# Fitting a minibinder to a LOB domain-containing protein

The surface our binder covers is a mostly helical face of a LOB domain-containing protein from seed plants, where nonpolar side chains lie among charged and polar ones. All the structures and binding outcomes we discuss come from computation, not measurement.

The target: MSEKSACSHLSSPVIVSPCAACKILRRRCVEKCVLAPYFPPIDPLKFTISHQVFGASNIIKMLLELPEDQRVDAVNSMVYEANARIRDPVYGCAGAICQLQKQISELQADLVKAHVEILNVQTQNANLVALICTEMTQNE

The starting binder, 77 residues long: QKLSFSEIRIRVALAAFLLTFEKNGLSEEELKEYVKFELPLIPKEELIESAEWNIKHFGDDDLTEAAEFILEFLKKQ

Co-folded model of the target and the binder:
Amino acid sequence: MSEKSACSHLSSPVIVSPCAACKILRRRCVEKCVLAPYFPPIDPLKFTISHQVFGASNIIKMLLELPEDQRVDAVNSMVYEANARIRDPVYGCAGAICQLQKQISELQADLVKAHVEILNVQTQNANLVALICTEMTQNE
Amino acid sequence: QKLSFSEIRIRVALAAFLLTFEKNGLSEEELKEYVKFELPLIPKEELIESAEWNIKHFGDDDLTEAAEFILEFLKKQ
Repeated sequence: MSEKSACSHLSSPVIVSPCAACKILRRRCVEKCVLAPYFPPIDPLKFTISHQVFGASNIIKMLLELPEDQRVDAVNSMVYEANARIRDPVYGCAGAICQLQKQISELQADLVKAHVEILNVQTQNANLVALICTEMTQNE
Repeated sequence: QKLSFSEIRIRVALAAFLLTFEKNGLSEEELKEYVKFELPLIPKEELIESAEWNIKHFGDDDLTEAAEFILEFLKKQ
């Protein structure tokens, strides 16, 4: 059991870096690995977070149910949602989206109120101008 | 199988919620708050489709009981 013999075998071209997913799962990264295109070894955190929230089997199932051209969007969505759940474990992105949509609703209501007030002031100004003009012609 | 980008986002978010519900044992009150606050943000029909899709594709795994509970609640509305 010589570590130096193992080290010389580790320098051979047979040793291949697995994708981040297979490295974390401690499995062989095959040529047709469904995870490899989306979880490169340079960014292991991407898979770590997604694995923690979704689990490897669920990630694989979701990718296999989608056309290949949509799998990037699915992976990006899973990573985004997993990151959000580090900050909000129960609601994740849905909680943040809900808060922003409430703010949008409130701002839209405020905008309508401001528009109505502008119209009211414009009507009041028009009425005052008409009154002034009427009073000026009556004094002449 | 081809989905819009928003459909993909909704299905991923719902899957994350269902897995969190199963993993953490969310209270019935927490689940009702999710339904009360999040359902009006997403059309009811899209939520039903997403829940059915998640049940079909994740099936008898971690998601089934929570997804069936949410689906039953949505259909009651």

The binder's first helix lies across the target's nonpolar F54, M62 and M78, beside S77, E81 and R85. Its opening loop meets target D69 and Q70, its second helix reaches the target's stretch from Y91 to Q101, and its third helix and the following loop sit by target N58, M62 and E65. Each step changes the binder and is compared with the working design, the best one so far.

## The opening loop and the first helix

Is Q1E+L19E predicted to make a better binder? No, a worse one, so we keep the starting design. Binder Q1 only grazes target P67 and Q70, while L19, in the first helix, rests against target F54. The variant cannot be placed on the target with confidence. A charge beside an aromatic ring may be a poor substitute for leucine, but we cannot separate the two changes.

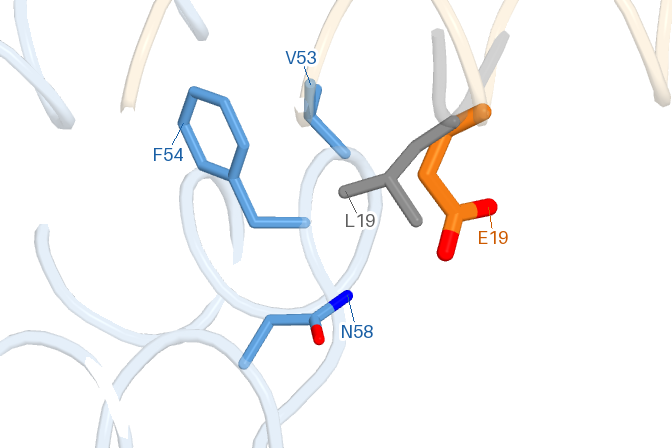
L19E is shown near target V53, F54 and N58, with the old side chain gray, the new one orange and target residues blue. The close-ups each come from a single predicted structure, whose polar contacts are dashed; some don't hold up in repeat predictions, and the text doesn't count them.

Is it true that with Q1F alone, the binder is no longer predicted to bind as well? Yes, predicted binding falls. A large nonpolar ring replaces a polar residue at the tip of the chain, and the pose becomes uncertain. Glutamine's faint contacts do not explain the loss.

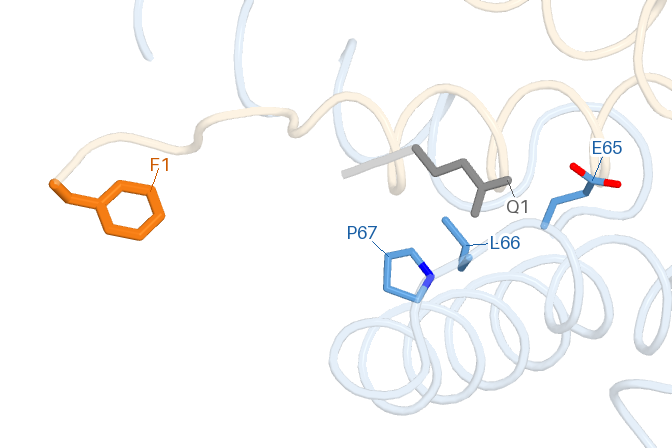
Q1F is laid onto the earlier pose, beside target E65, L66 and P67.

Should we expect Q1M+K2R+A16F to bind less tightly than the working design? We should: it is predicted to be weaker. Beforehand, binder K2 forms a salt bridge with target D69, and A16 of the first helix fits against target F54 and R85. No reliable pose emerges afterward. Phenylalanine may crowd the alanine's site, though either loop change could also contribute.

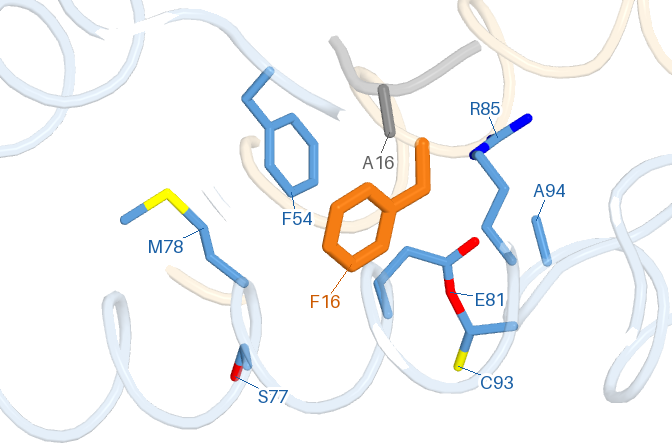
A16F appears among target residues including F54, M78, E81 and R85.

Where does Q1E+A16E+L26F land relative to the working design? Below it in predicted binding, with no dependable placement. Glutamate at binder position 16 might pair with target R85, but it would also approach the like-charged E81. Meanwhile, binder L26, a loop residue touching target V90, grows bulkier. Any of the three changes could be responsible.

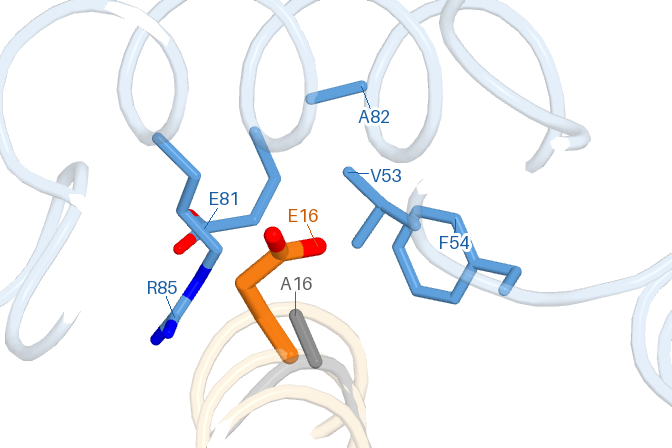
A16E is overlaid on the earlier pose, near target F54, E81 and R85.

After L19Y+L26F, does predicted binding go down? Yes, it does. The binder leucines that meet target F54 and V90 both become aromatic, and the complex is no longer confidently modelled. Broad, rigid rings may fit these sites less well than leucine, although neither change is tested alone.

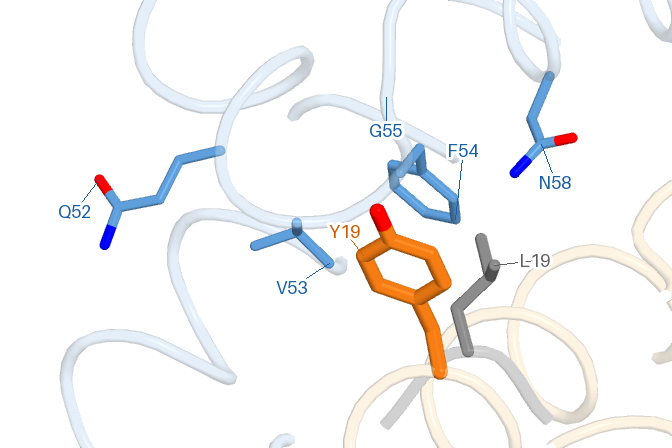
L19Y is drawn with target Q52, V53, F54, G55 and N58.

Is R9E+E30R predicted to be the better binder? No, it comes out worse. Binder R9 lies along target S77 and Y80, while E30, in the second helix, just brushes target Y91. Reversing both charges leaves the pose in doubt. One possible reason is that the first helix already faces acidic residues, target D73 and E81, which could repel a new glutamate.

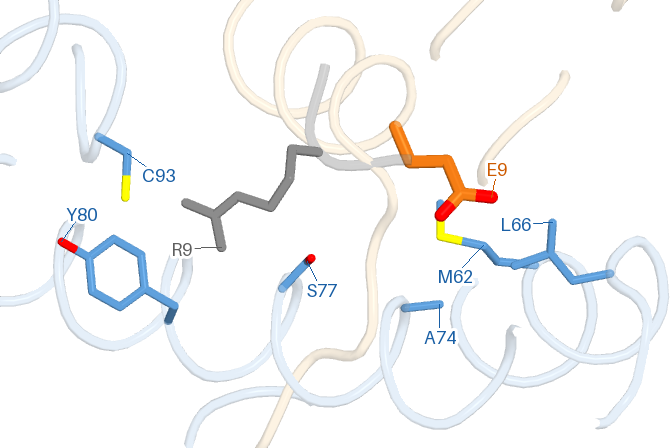
R9E is set onto the earlier pose, with target residues including A74, S77 and Y80.

With K2P, is it true that the modelled binder no longer holds on as well? It is: predicted binding weakens, and no trustworthy pose remains. The lysine pairs with target D69 and leans on Q70. Proline has no charge to offer and restricts the backbone right beside binder L3, which hydrogen-bonds to target Q70. Either effect could explain the loss.

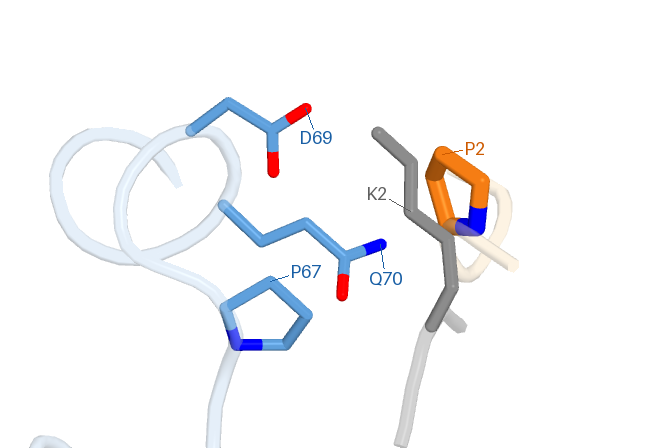
K2P is shown beside target P67, D69 and Q70.

## The second helix and the central patch

Is E30K+E33L+F37R expected to bind less tightly than the working design? Yes, the prediction is weaker. In the second helix, binder E30 and E33 skim target Y91, and binder F37 skims target C98. The changes make this helix considerably more positive and remove a ring. The variant has no convincing placement, and such light contacts do not tell us why.

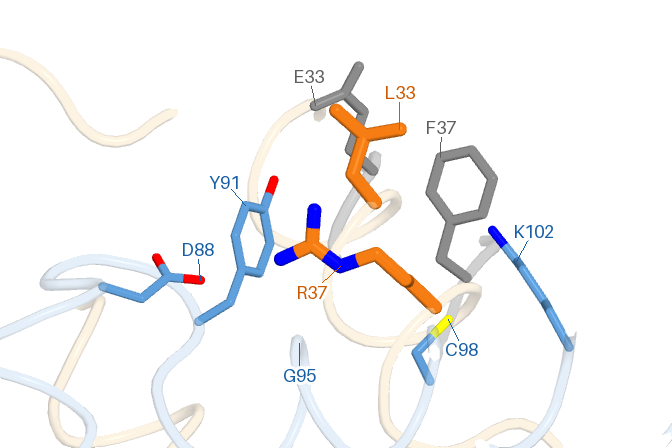
F37R and E33L are laid onto the earlier pose, near target Y91, G95, C98 and K102.

Where does A16I+E38F+F58Y stand against the working design? Below it in the prediction, with an unresolved pose. Binder A16 touches target F54 and R85, binder E38 touches target A94, and the binder's loop residue F58 touches target N58 and M62. Phenylalanine, glutamate and isoleucine at position 16 have now all appeared in weaker variants. That suggests limited room, though each comes with other changes.

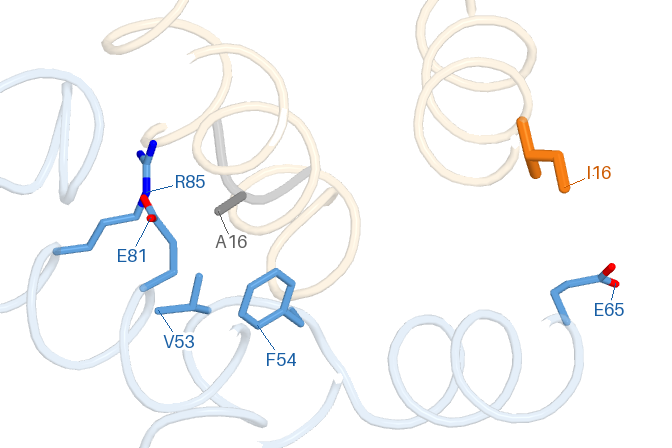
A16I is overlaid on the earlier pose, with target residues including F54, E81 and R85.

Does predicted binding drop after V12L+A13V? Yes, so the starting design still stands. Binder V12 nestles among target F54, M62, S77, M78 and E81, while binder A13 lightly meets target E81 and R85. Enlarging both may push the first helix away, but without a reliable pose this remains an inference.

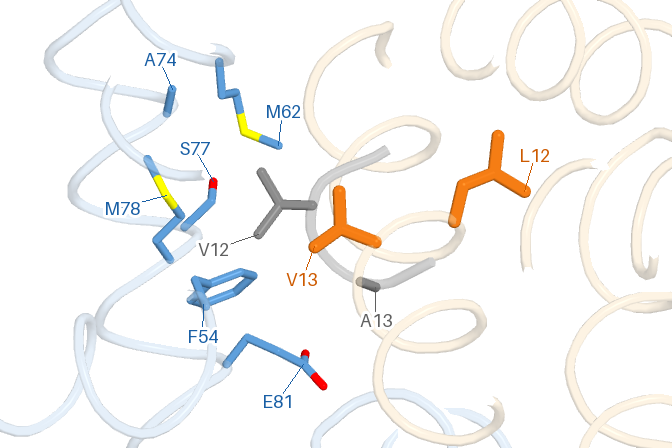
V12L and A13V are set onto the earlier pose, among target F54, M62, S77, M78 and E81.

Is A15M predicted to give the better binder? Yes, and it becomes the working design. Alanine at this first-helix position scarcely reaches target F54 and M62, whereas methionine packs against both and against N58. Its long, flexible side chain probably fills spare room on the nonpolar patch. The gain comes even though binder V12 loses contact with target M62, and binder L26 with target V90.

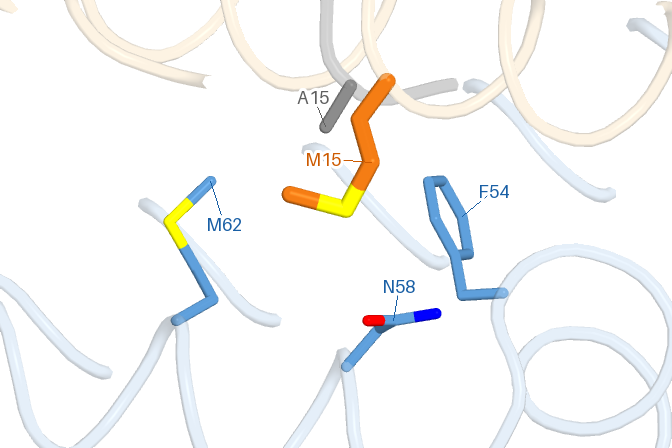
A15M is shown with target F54, N58 and M62.

Is it true that K2R+A16S+L41I is no longer predicted to bind as well as the working design? No, predicted binding improves, and we keep all three changes. Binder R2 preserves the salt bridge to target D69 and adds contact with P67. Binder S16 stays against target F54 and gains hydrogen bonds to E81 and R85, a plausible use for a small hydroxyl in a tight spot. In the second helix, L41 only grazes target C98 and Q101, while isoleucine settles against target I97 and Q101. No one change can claim the gain.

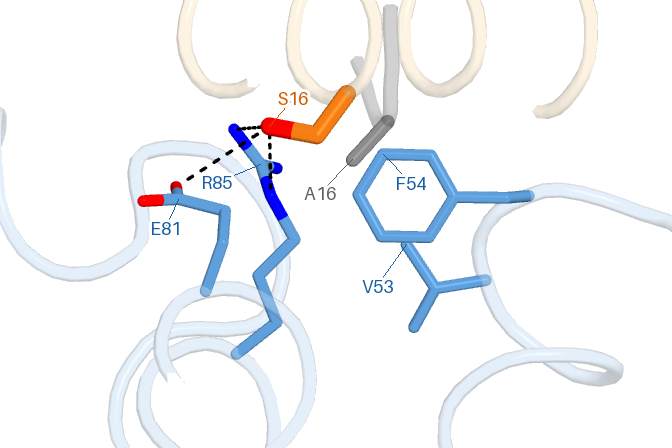
A16S appears beside target V53, F54, E81 and R85.

## The rim of the interface

Should we expect T20A+F37K to bind less tightly? No, predicted binding is roughly equal, and the working design stays as it is. Binder T20 gives up its hydrogen bond to target R85, leaving alanine in faint contact with R85 and P89. Binder position 37 trades a light touch on target C98 and Q101 for one on Y91. The hydrogen bond seems dispensable here, unless the lysine compensates.

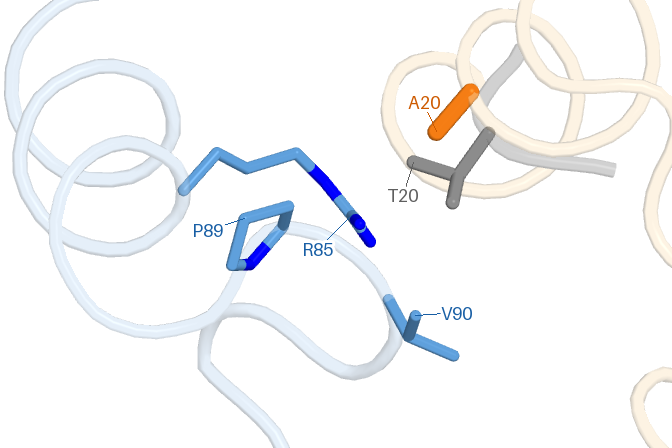
T20A is drawn with target R85, P89 and V90.

Where does Q1G+G59D land relative to the working design? Above it in predicted binding, so both changes carry forward. By now binder residue 1 shares a backbone-to-backbone hydrogen bond with target E65, which glycine retains. In the loop after the third helix, G59 has no steady partner, but aspartate forms a salt bridge with target K61. That pair is a plausible source of the gain, though it is not isolated. Elsewhere, binder M15 gains contact with target N58 and binder W53 a hydrogen bond to target E65, while binder Y34 and F58 lose contact with target Y91 and K61, respectively.

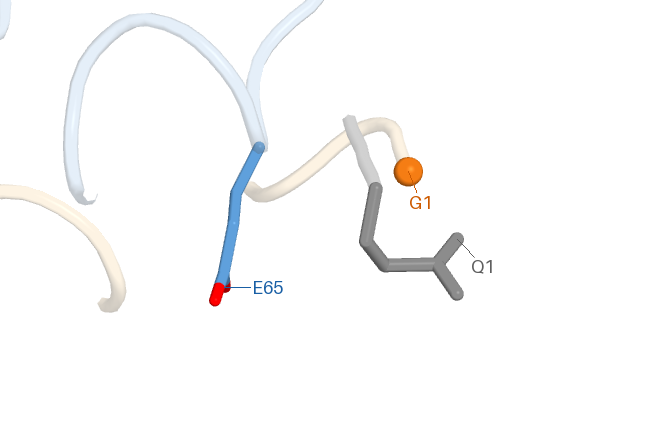
Q1G is shown next to target E65.

After F5L, does predicted binding go down? No, it goes up, and leucine joins the working design. Both side chains lie against target D73 at the start of the first helix, so the local contact does not explain the result. The smaller residue may let the helix settle differently: binder R2, M15 and F17 gain contact with target P67, M62 and R85, respectively, while the M15 and W53 contacts gained in the previous step are lost.

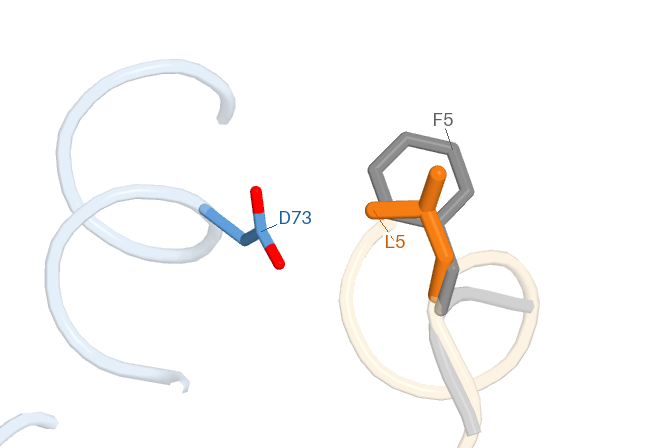
F5L is shown beside target D73.

Is R9N+P40R predicted to be the better binder? Yes, and we adopt both changes. Binder R9 now hardly reaches target S77, whereas the shorter asparagine hydrogen-bonds to it. In the second helix, P40 has no steady contact and arginine only brushes target C98, though removing proline may steady the helix. Either change could help. Binder V12, S16 and F37 also gain packing against target M62, R85 and G95, respectively, while binder R2, I8 and M15 lose it against target P67, Q70 and M62.

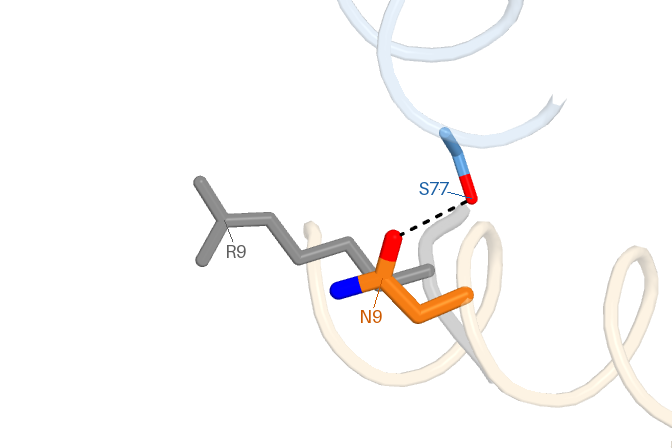
R9N is drawn with target S77.

With L3M+L19M+R40G, is it true that the binder is no longer expected to bind as well? Yes, predicted binding is far worse, and we keep none of it. Binder M3 preserves leucine's contact with target L66 and the backbone hydrogen bond to Q70. Binder M19, however, only skims target V53, F54 and N58, where leucine packs against F54. Binder G40 grazes target Q101 instead of C98, and glycine may loosen its helix. Binder V12 also loses target M62, and binder W53 and H57 lose hydrogen bonds to target E65 and N58. Poorer packing and a floppier helix are both possible causes.

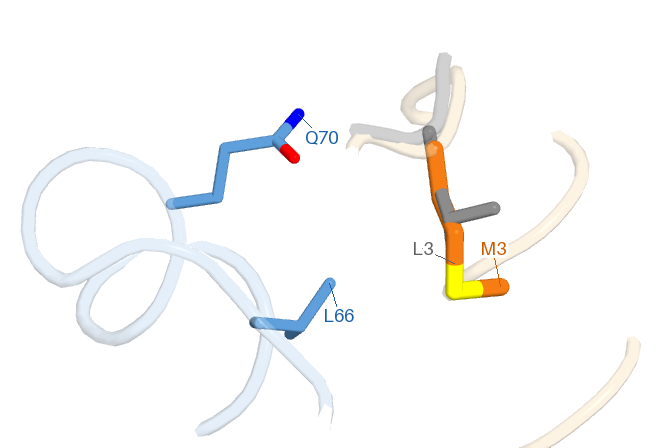
L3M appears with target L66 and Q70.

Is F37K+R40L predicted to bind less tightly than the working design? Yes, far less tightly, with no credible pose, so we set it aside. Binder F37 now packs against target Y91, A94, G95 and C98, while binder R40 just reaches C98. F37K was tolerated alongside T20A when the ring made little contact, so it may cost more now that the ring is seated. Yet this step and the previous one both replace R40, which may matter more than its contacts suggest.

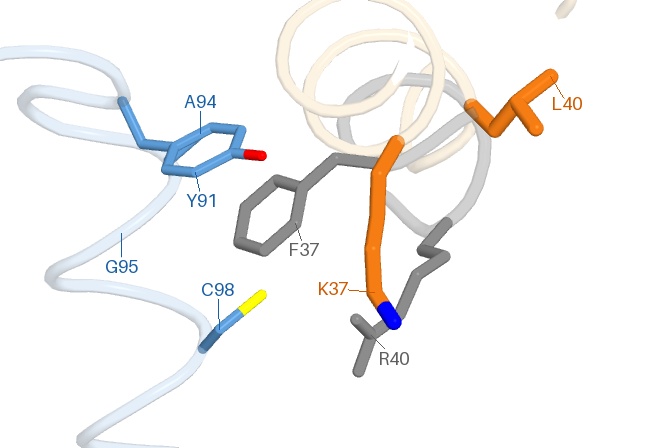
F37K and R40L are laid onto the earlier pose, near target Y91, A94, G95 and C98.

## The whole interface

The best design overall carries Q1G+K2R+F5L+R9N+A15M+A16S+P40R+L41I+G59D. It is predicted to bind far better than the start, and its interface is modelled with confidence.

Its sequence: GRLSLSEINIRVALMSFLLTFEKNGLSEEELKEYVKFELRIIPKEELIESAEWNIKHFDDDDLTEAAEFILEFLKKQ

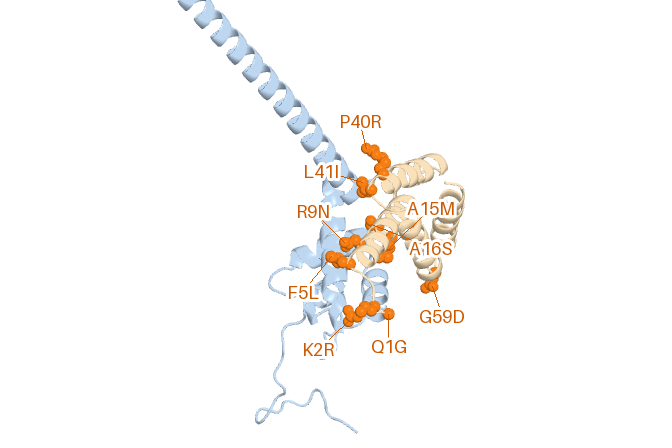
The final complex shows the target in pale blue and the binder in pale orange, with side chains that differ from the start as orange spheres.

So what does this target want? At the center, the predictions favor nonpolar side chains around target F54: binder V12, M15 and L19, with the methionine supported by a change made alone. They also favor leucine over phenylalanine at binder position 5. Alongside, the favored design uses short polar groups, with binder N9 bonding to target S77 and binder S16 to target E81 and R85.

At the edges, it pairs binder R2 with target D69 and binder D59 with target K61, and the backbone of binder L3 bonds to target Q70. Binder F37 and I41 offer nonpolar surfaces around target A94, while binder W53 and H57 hydrogen-bond to target E65 and N58.

The predictions argue against phenylalanine at binder position 1 and proline at 2. More tentatively, because these changes come in groups, they disfavor extra bulk at 12 and 13, large side chains at 16, glutamate at 9, and replacing L19, R40 or a well-seated F37.